Interviewer: The target is SAP18, a histone deacetylase complex subunit from animals, and the binder is a three-helix miniprotein.

Target sequence: MQTCPLLLRVFTTNNGRHHRMDEFARGNVPSSELQIYTWMDATLKELTSLVKEVYPEARKKGTHFNFAIVFPDLKRPGYRVKEIGSTMSGRKGTEDSMTLQSQKFQIGDYLDIAITPPNRAPPPSGRMRPY

Starting binder: GEEIVRQQYRDFLEAMQRRMEIAYQQGNREEAFRQAAEIAEQAARNFERQLRRAPDESTRELLALNIRLASIGRRFFRRQAERLRRASQ

In silico complex, binder last:
């Protein structure tokens, strides 16, 4: 199943912060949905390249991409967010080769990408920062 | 109304993804990529129809981005299907 085709529902921000979980409540999603046609073992670097196809300003060196999976909470109504990794335009990173599959992405999950423009510090994260 | 339309769209996406997975798991990887390319093509046509009726510029811009993504996806999936077809000869 590693190379299986995947339609991925992607949401982006441009301020380095992920969308709030209440924006995904009751079948709603944030307004700026991108439908990315990819595959199950696509890497964060490959996903970044697809985002750059539609947001050319994100190609600028130093642009930071924080990836998170948004998924249903099995114990209560609503959604949860799990930050999984990051990439940066113009720089190789240790998480570039990470895949959604390795992070247990499930069909029906969303991908939320918090984009930080160059020359700004990304907001603090619950993970150890690779940059 | 709006909830029913969103549920129908979600059901469509899940059904198409499930169909592709079945083909892939059965070893028919070329067919899975051909189905994916057809899905991307149909999505682009649906977005183009919506573009003609879009109520404002921001909606038109978003639809145009998604048409471009669908076009990229269709070309990629067709290329993968052709690669797999040649490898099987």
């Amino acid at each position: 199943m590693q190379t299986c085709p995947l339609l991925l529902r992607v949401f982006t921000t441009n301020n380095g912060r992920h969308h709030r979980m209440d924006e995904f409540a009751r079948g709603n999603v944030p307004s700026s949905e991108l439908q990315i046609y990819t595959w199950m073992d696509a890497t964060l670097k490959e996903l970044t390249s697809l985002v750059k196809e539609v947001y050319p300003e994100a190609r600028k060196k130093g642009t930071h991409f924080n990836f998170a999976i948004v998924f249903p909470d099995l114990k209560r109504p609503g959604y949860r967010v799990k930050e999984i990794g990051s990439t940066m335009s113009g720089r190789k990173g240790t998480e570039d080769s990470m895949t959604l599959q390795s992070q247990k992405f499930q069909i029906g999950d969303y991908l939320d990408i918090a984009i930080t423009p160059p020359n700004r510090a990304p907001p603090p994260s619950g993970r150890m920062r690779p940059y | 109304g709006e909830e029913i339309v969103r549920q129908q769209y979600r059901d469509f996406l899940e059904a198409m993804q499930r169909r592709m997975e079945i083909a892939y798991q059965q070893g028919n990887r070329e067919e899975a990529f051909r189905q994916a390319a057809e899905i991307a093509e149909q999505a682009a046509r649906n977005f183009e129809r919506q573009l003609r009726r879009a109520p404002d510029e921001s909606t038109r811009e978003l639809l145009a981005l998604n048409i471009r993504l669908a076009s990229i996806g269709r070309r990629f999936f067709r290329r993968q299907a052709e690669r797999l077809r040649r490898a099987s000869q």

What is the site like?

Designer: It spans the target's strand residues P5 to L7 and L34 to W39, a helix bearing E53 and V54, and nearby loops. All structures and binding effects here are computed, with nothing measured.

Interviewer: Is Q25M+L69K predicted to hurt binding?

Designer: Yes, severely, and no reliable bound arrangement emerges. Binder Q25 has no steady target contact, whereas L69, on helix 3, rests against target L34, I36 and V54. A charge in that greasy patch is the likelier cause, though neither substitution is tested alone.

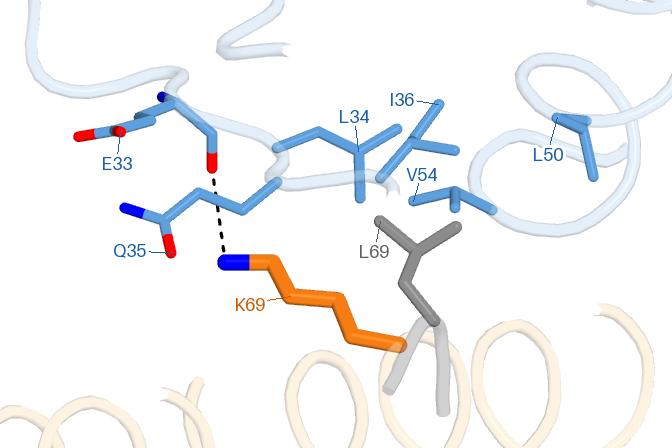
L69K near target L34, I36 and V54, with the old side chain gray, the new one orange and target residues blue. Only one of the repeated predictions is pictured each time, with dashes for its possible hydrogen bonds; only those that persist from model to model count as bonds in the text.

Interviewer: Is the A40L+F76V mutant expected to bind worse?

Designer: Yes, far worse, with no convincing complex. Binder A40, on helix 2, lies against target Y37, and F76, on helix 3, against target W39. Leucine may crowd the tyrosine, while valine may be too short to reach the tryptophan.

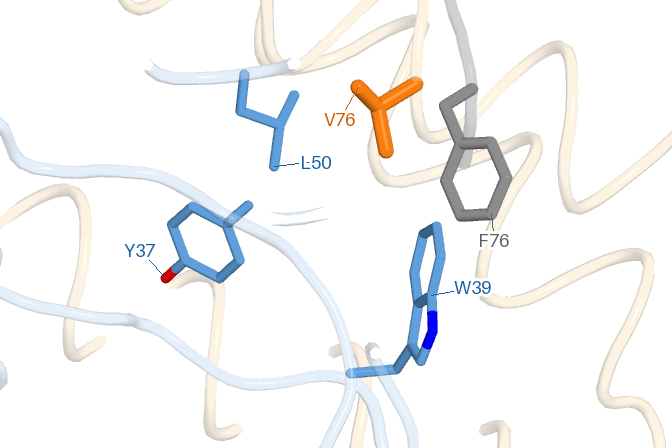
F76V beside target Y37, W39 and L50.

Interviewer: What would you anticipate from L62E+F77Y?

Designer: Essentially no change in predicted binding. On helix 3, Y77 keeps the phenylalanine's contacts with target P5, Y37 and T38 and adds hydrogen bonds to the backbone of target L6 and T38. But E62 only grazes target S32, where leucine packs, and binder L13 loses target L7. Gains and losses may cancel.

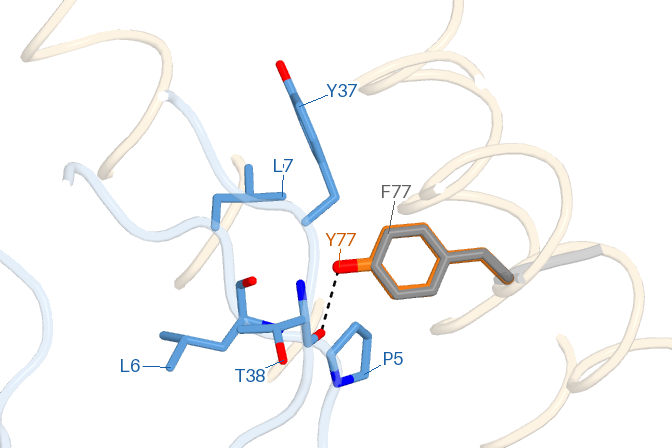
F77Y among target P5, L6, Y37 and T38.

Interviewer: Does L62V+F77Y push predicted affinity up or down?

Designer: Neither, it seems. Valine preserves the packing on target S32, and Y77 makes the same backbone bonds. Perhaps those only repay the cost of taking its hydroxyl out of water. The starting design remains the running best.

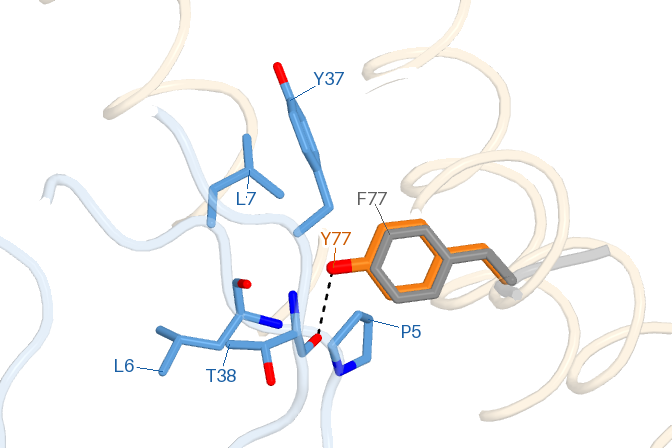
F77Y with target P5, L6, L7, Y37 and T38.

Interviewer: Does Y9N+F47Y hurt binding in the model?

Designer: No, it helps. Position 9, on helix 1, gives up its hydrogen bond to target Q35, while position 47, on helix 2, gains one and keeps its packing there. Binder L13 also settles against that glutamine. It may be better enclosed this way, though the credit belongs to the pair. This mutant becomes the running best.

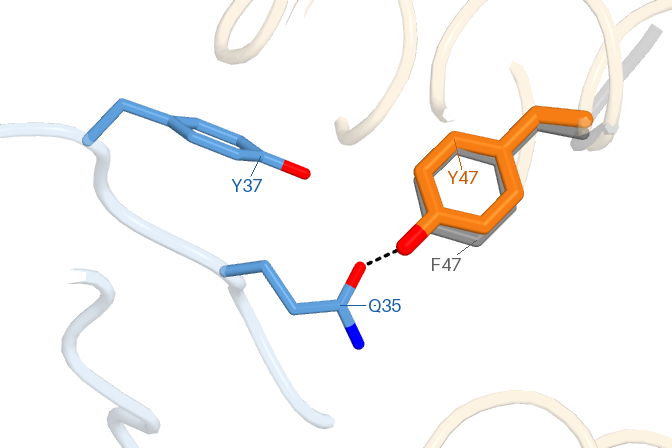
F47Y beside target Q35 and Y37.

Interviewer: On that background, should Q17N+L62H bind worse?

Designer: No, about equally, by prediction. On helix 1, the shorter N17 keeps the backbone hydrogen bond to target L7 but loses the one to P5. H62 adds a bond to the backbone of target E33. Elsewhere, helix 1 gains contacts with target Y79 and I107 as binder L13 leaves target Q35, so this looks like an even trade. Neither substitution is kept.

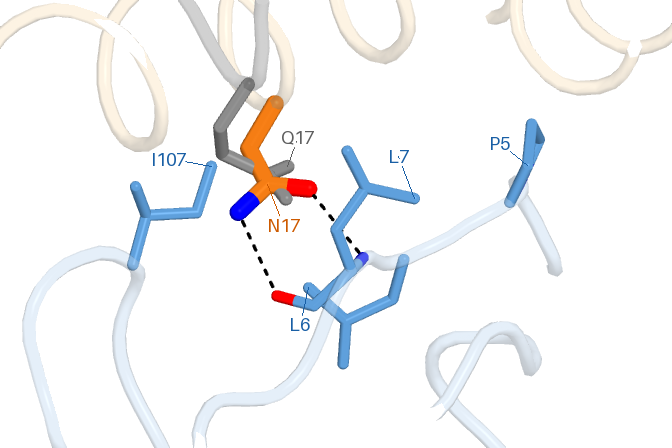
Q17N near target P5, L6, L7 and I107.

Interviewer: What outcome would you expect from E14N+Y24N?

Designer: Essentially unchanged computed binding. On helix 1, position 14 goes from no steady contact to brushing target R9. Y24 bonds to the backbone of target T3, and N24 bonds to that of P5 instead, still touching target C4. This stretch seems to offer alternative backbone partners.

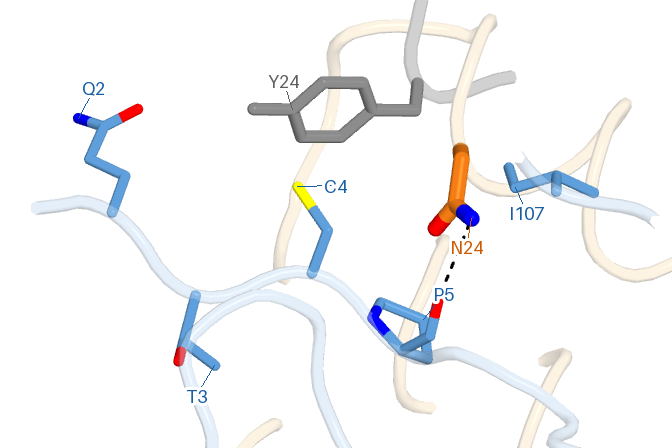
Y24N alongside target T3, C4 and P5.

Interviewer: In your view, does R6N+L62H move affinity up or down?

Designer: Down, the prediction says. Neither arginine nor asparagine at position 6, on helix 1, holds a steady target contact, and H62 again packs against target S32 and E33, bonding to the latter's backbone. The contacts don't explain the decline.

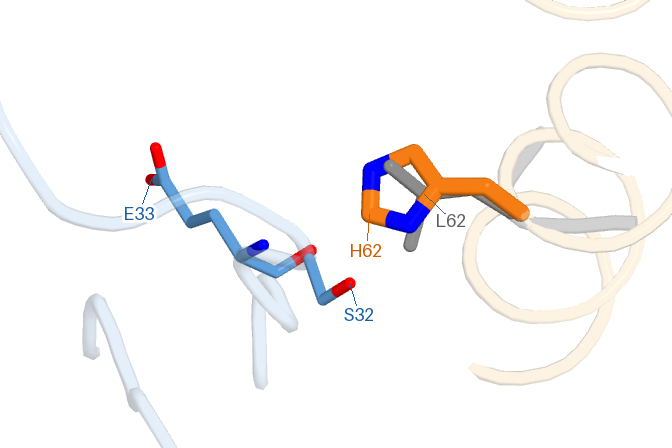
L62H next to target S32 and E33.

Interviewer: Does L69Y+F77H harm predicted binding?

Designer: Yes, greatly, and the binder cannot be placed with confidence. Tyrosine may be too bulky for the leucine's place among target L34, I36 and V54. Histidine, smaller and more polar than phenylalanine, may cover target P5 and Y37 poorly. Either could be responsible.

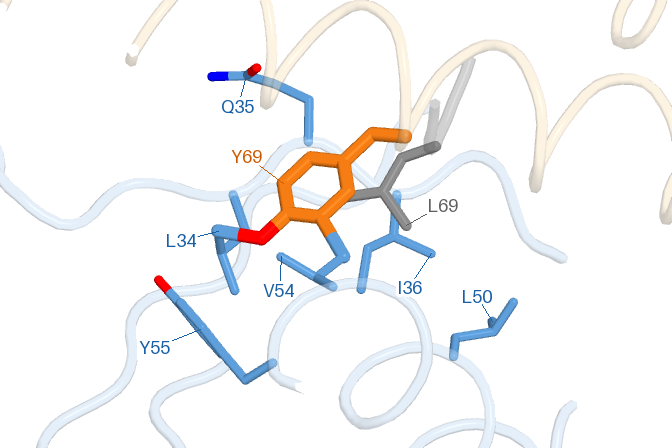
L69Y among target L34, I36, L50 and V54.

Interviewer: Is L13M+N66M going to bind worse in the model?

Designer: Yes, much worse. On helix 1, M13 retains target L7 and Q35 but loses R9. On helix 3, N66 hydrogen-bonds to the backbone of target E33 and Q35, which methionine's side chain cannot mimic. Neighbouring contacts go too, including binder R68's salt bridge to target E53. I infer that the asparagine anchors this part of the helix.

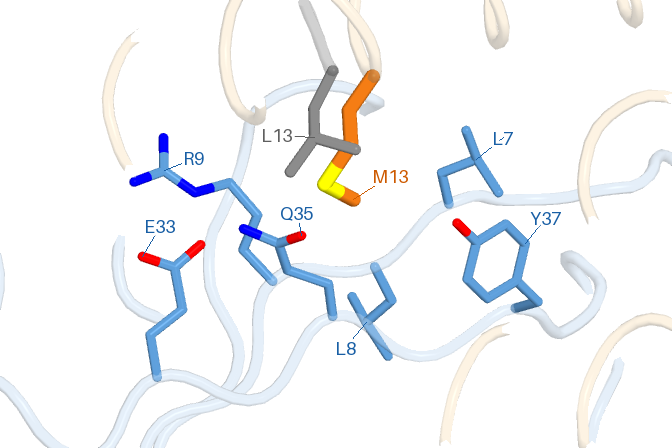
L13M near target L7, R9 and Q35.

Interviewer: What would you anticipate for N66D+A70L?

Designer: A steep predicted decline, without a dependable pose. Aspartate lacks the amide that lets asparagine donate a hydrogen bond to the target backbone, and it brings negative charge near target E33. Binder A70, a turn along helix 3, sits against target Y37, where leucine may not fit.

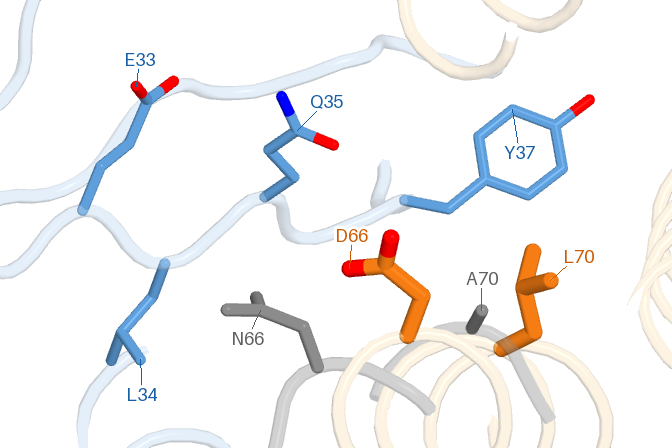
N66D+A70L with target E33, L34, Q35 and Y37.

Interviewer: Which way does L13M+F77R push computed affinity?

Designer: Down, a long way. M13 holds only target L7, losing R9 and Q35. R77 bonds to the backbone of target L6 and still meets Y37, but gives up the ring's packing on target P5 and T38. A hydrogen bond probably cannot make up for lost packing and a partly buried charge.

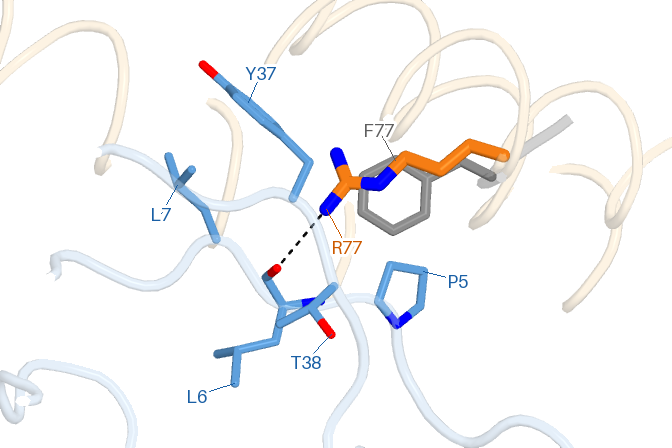
F77R among target P5, L6, Y37 and T38.

Interviewer: Is L65Y+I72F expected to hurt binding?

Designer: Yes, badly. Both sit on helix 3. Y65 keeps target V54 and Y55 and adds L34, while position 72 shifts from target E53 to L50. Those contacts alone don't account for so large a drop, though bulky rings might keep the helix from seating well.

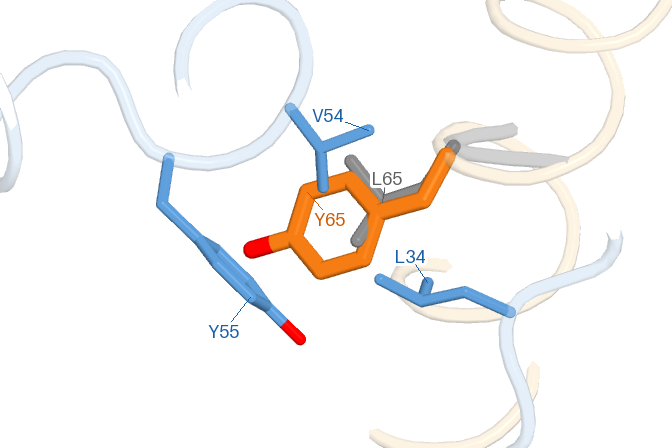
L65Y beside target L34, V54 and Y55.

Interviewer: Should the R29N+A43W mutant bind worse?

Designer: Yes, it is predicted to be worse. On helix 2, position 29 loses a faint contact with target M1. A43 just reaches target Y37, and tryptophan, for all its size, only skims target Q35 and Y37. It may add bulk without finding a pocket.

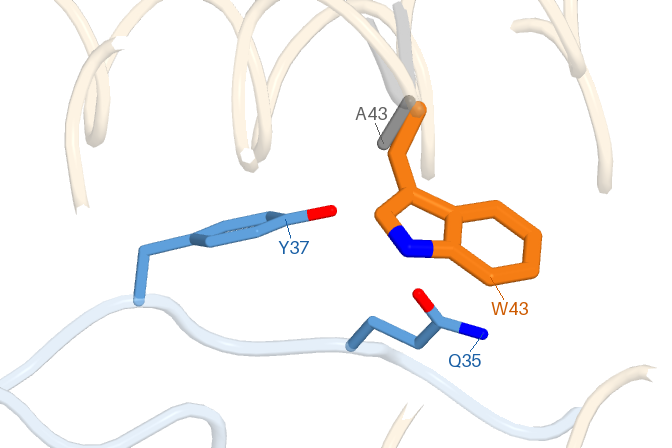
A43W near target Q35 and Y37.

Interviewer: If you tried Q17A+L69W, what would you expect?

Designer: A large decline in modelled binding, with no trustworthy placement. Alanine cannot make binder Q17's hydrogen bonds to the backbone of target P5 and L7, and tryptophan probably overfills the patch around target L34, I36 and V54. Their effects cannot be separated.

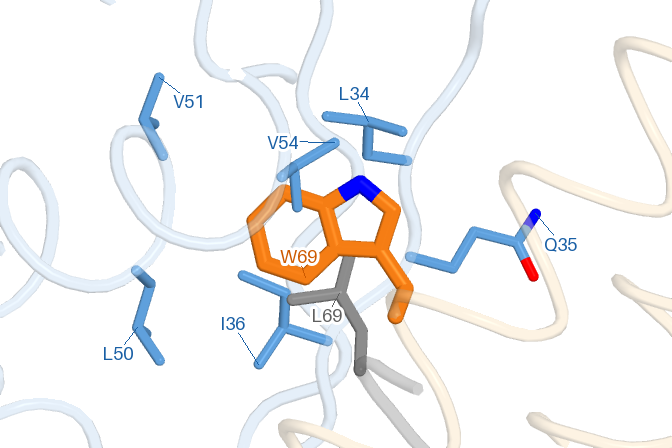
L69W among target L34, I36, L50 and V54.

Interviewer: Does L65F+F77V send predicted affinity up or down?

Designer: Sharply down, and again the complex is uncertain. Phenylalanine may be too large where L65 meets target V54 and Y55, and valine too small to span target P5, Y37 and T38 as F77 does. The running best still carries only Y9N+F47Y.

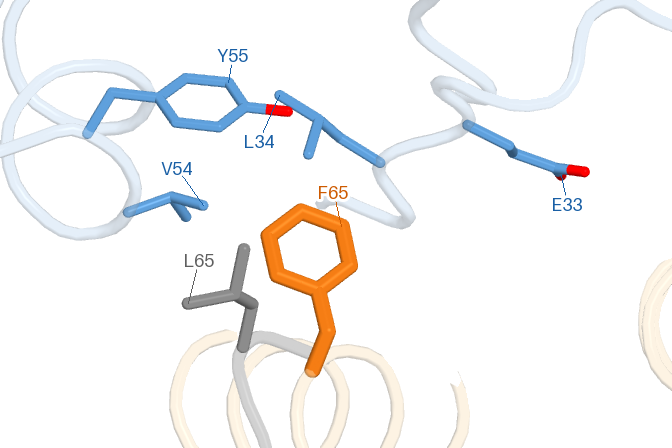
L65F beside target L34, V54 and Y55.

Interviewer: Does Y47L+L65I hurt computed binding?

Designer: No, it helps, and both substitutions are kept. L47 loses the tyrosine's hydrogen bond and scarcely reaches target Q35, while I65 keeps target V54 but leaves Y55. Elsewhere, binder N9 and N66 gain packing on target Q35, and binder R6 on target V29. The new side chains may let the helices settle differently, outweighing the local losses.

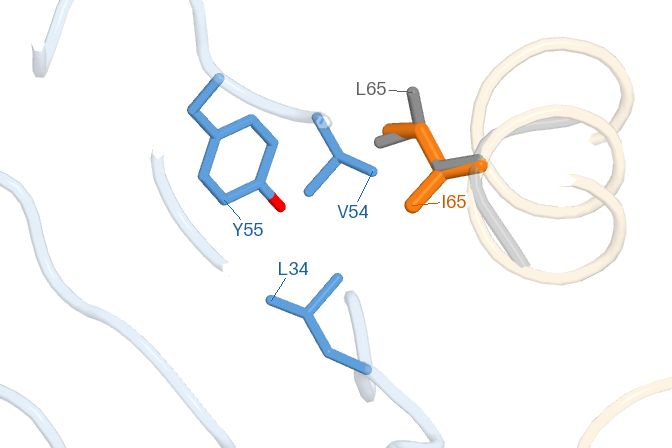
L65I beside target L34, V54 and Y55.

Interviewer: Which design comes out best overall?

Designer: That mutant, which differs from the start by Y9N+F47L+L65I and is predicted to bind better, with a confidently modelled interface.

Final binder: GEEIVRQQNRDFLEAMQRRMEIAYQQGNREEAFRQAAEIAEQAARNLERQLRRAPDESTRELLAINIRLASIGRRFFRRQAERLRRASQ

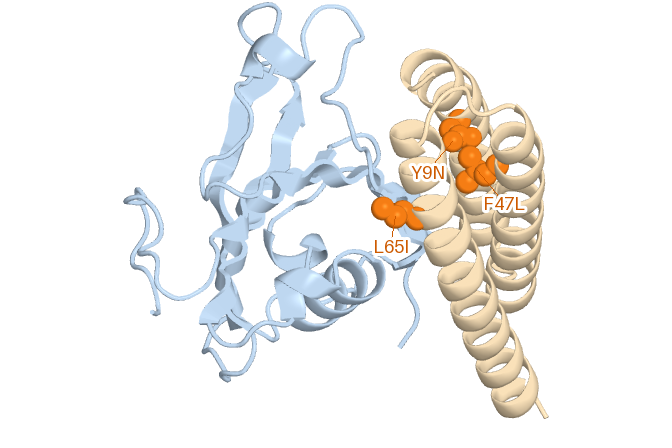
The final complex, with the target pale blue, the binder pale orange and side chains that differ from the start as orange spheres.

Interviewer: So what does this target want from a binder?

Designer: The predictions favor closely fitted hydrophobic packing, with amides that reach the target's backbone. Every mutant pairs substitutions, so individual roles are inferred. On helix 3, they favor leucine at 69 against target L34, I36 and V54, an aromatic ring at 76 against target W39, and phenylalanine or tyrosine at 77 over target P5, Y37 and T38. Alanines at binder 40 and 70 leave room for target Y37.

The favored polar anchors are binder N66, bonding to the backbone of target E33 and Q35, and an amide at 17, bonding to that of target L7. The best combination also has binder N9 and L47 near target Q35, and aliphatic I65 on target V54. Binder positions 24 and 62 appear more tolerant.

The predictions argue against charge or large rings at 69, rings at 65 and 72 together, methionine or aspartate at 66, and small or basic residues at 77. They also caution against counting on added hydrogen bonds, which often bring no expected gain here.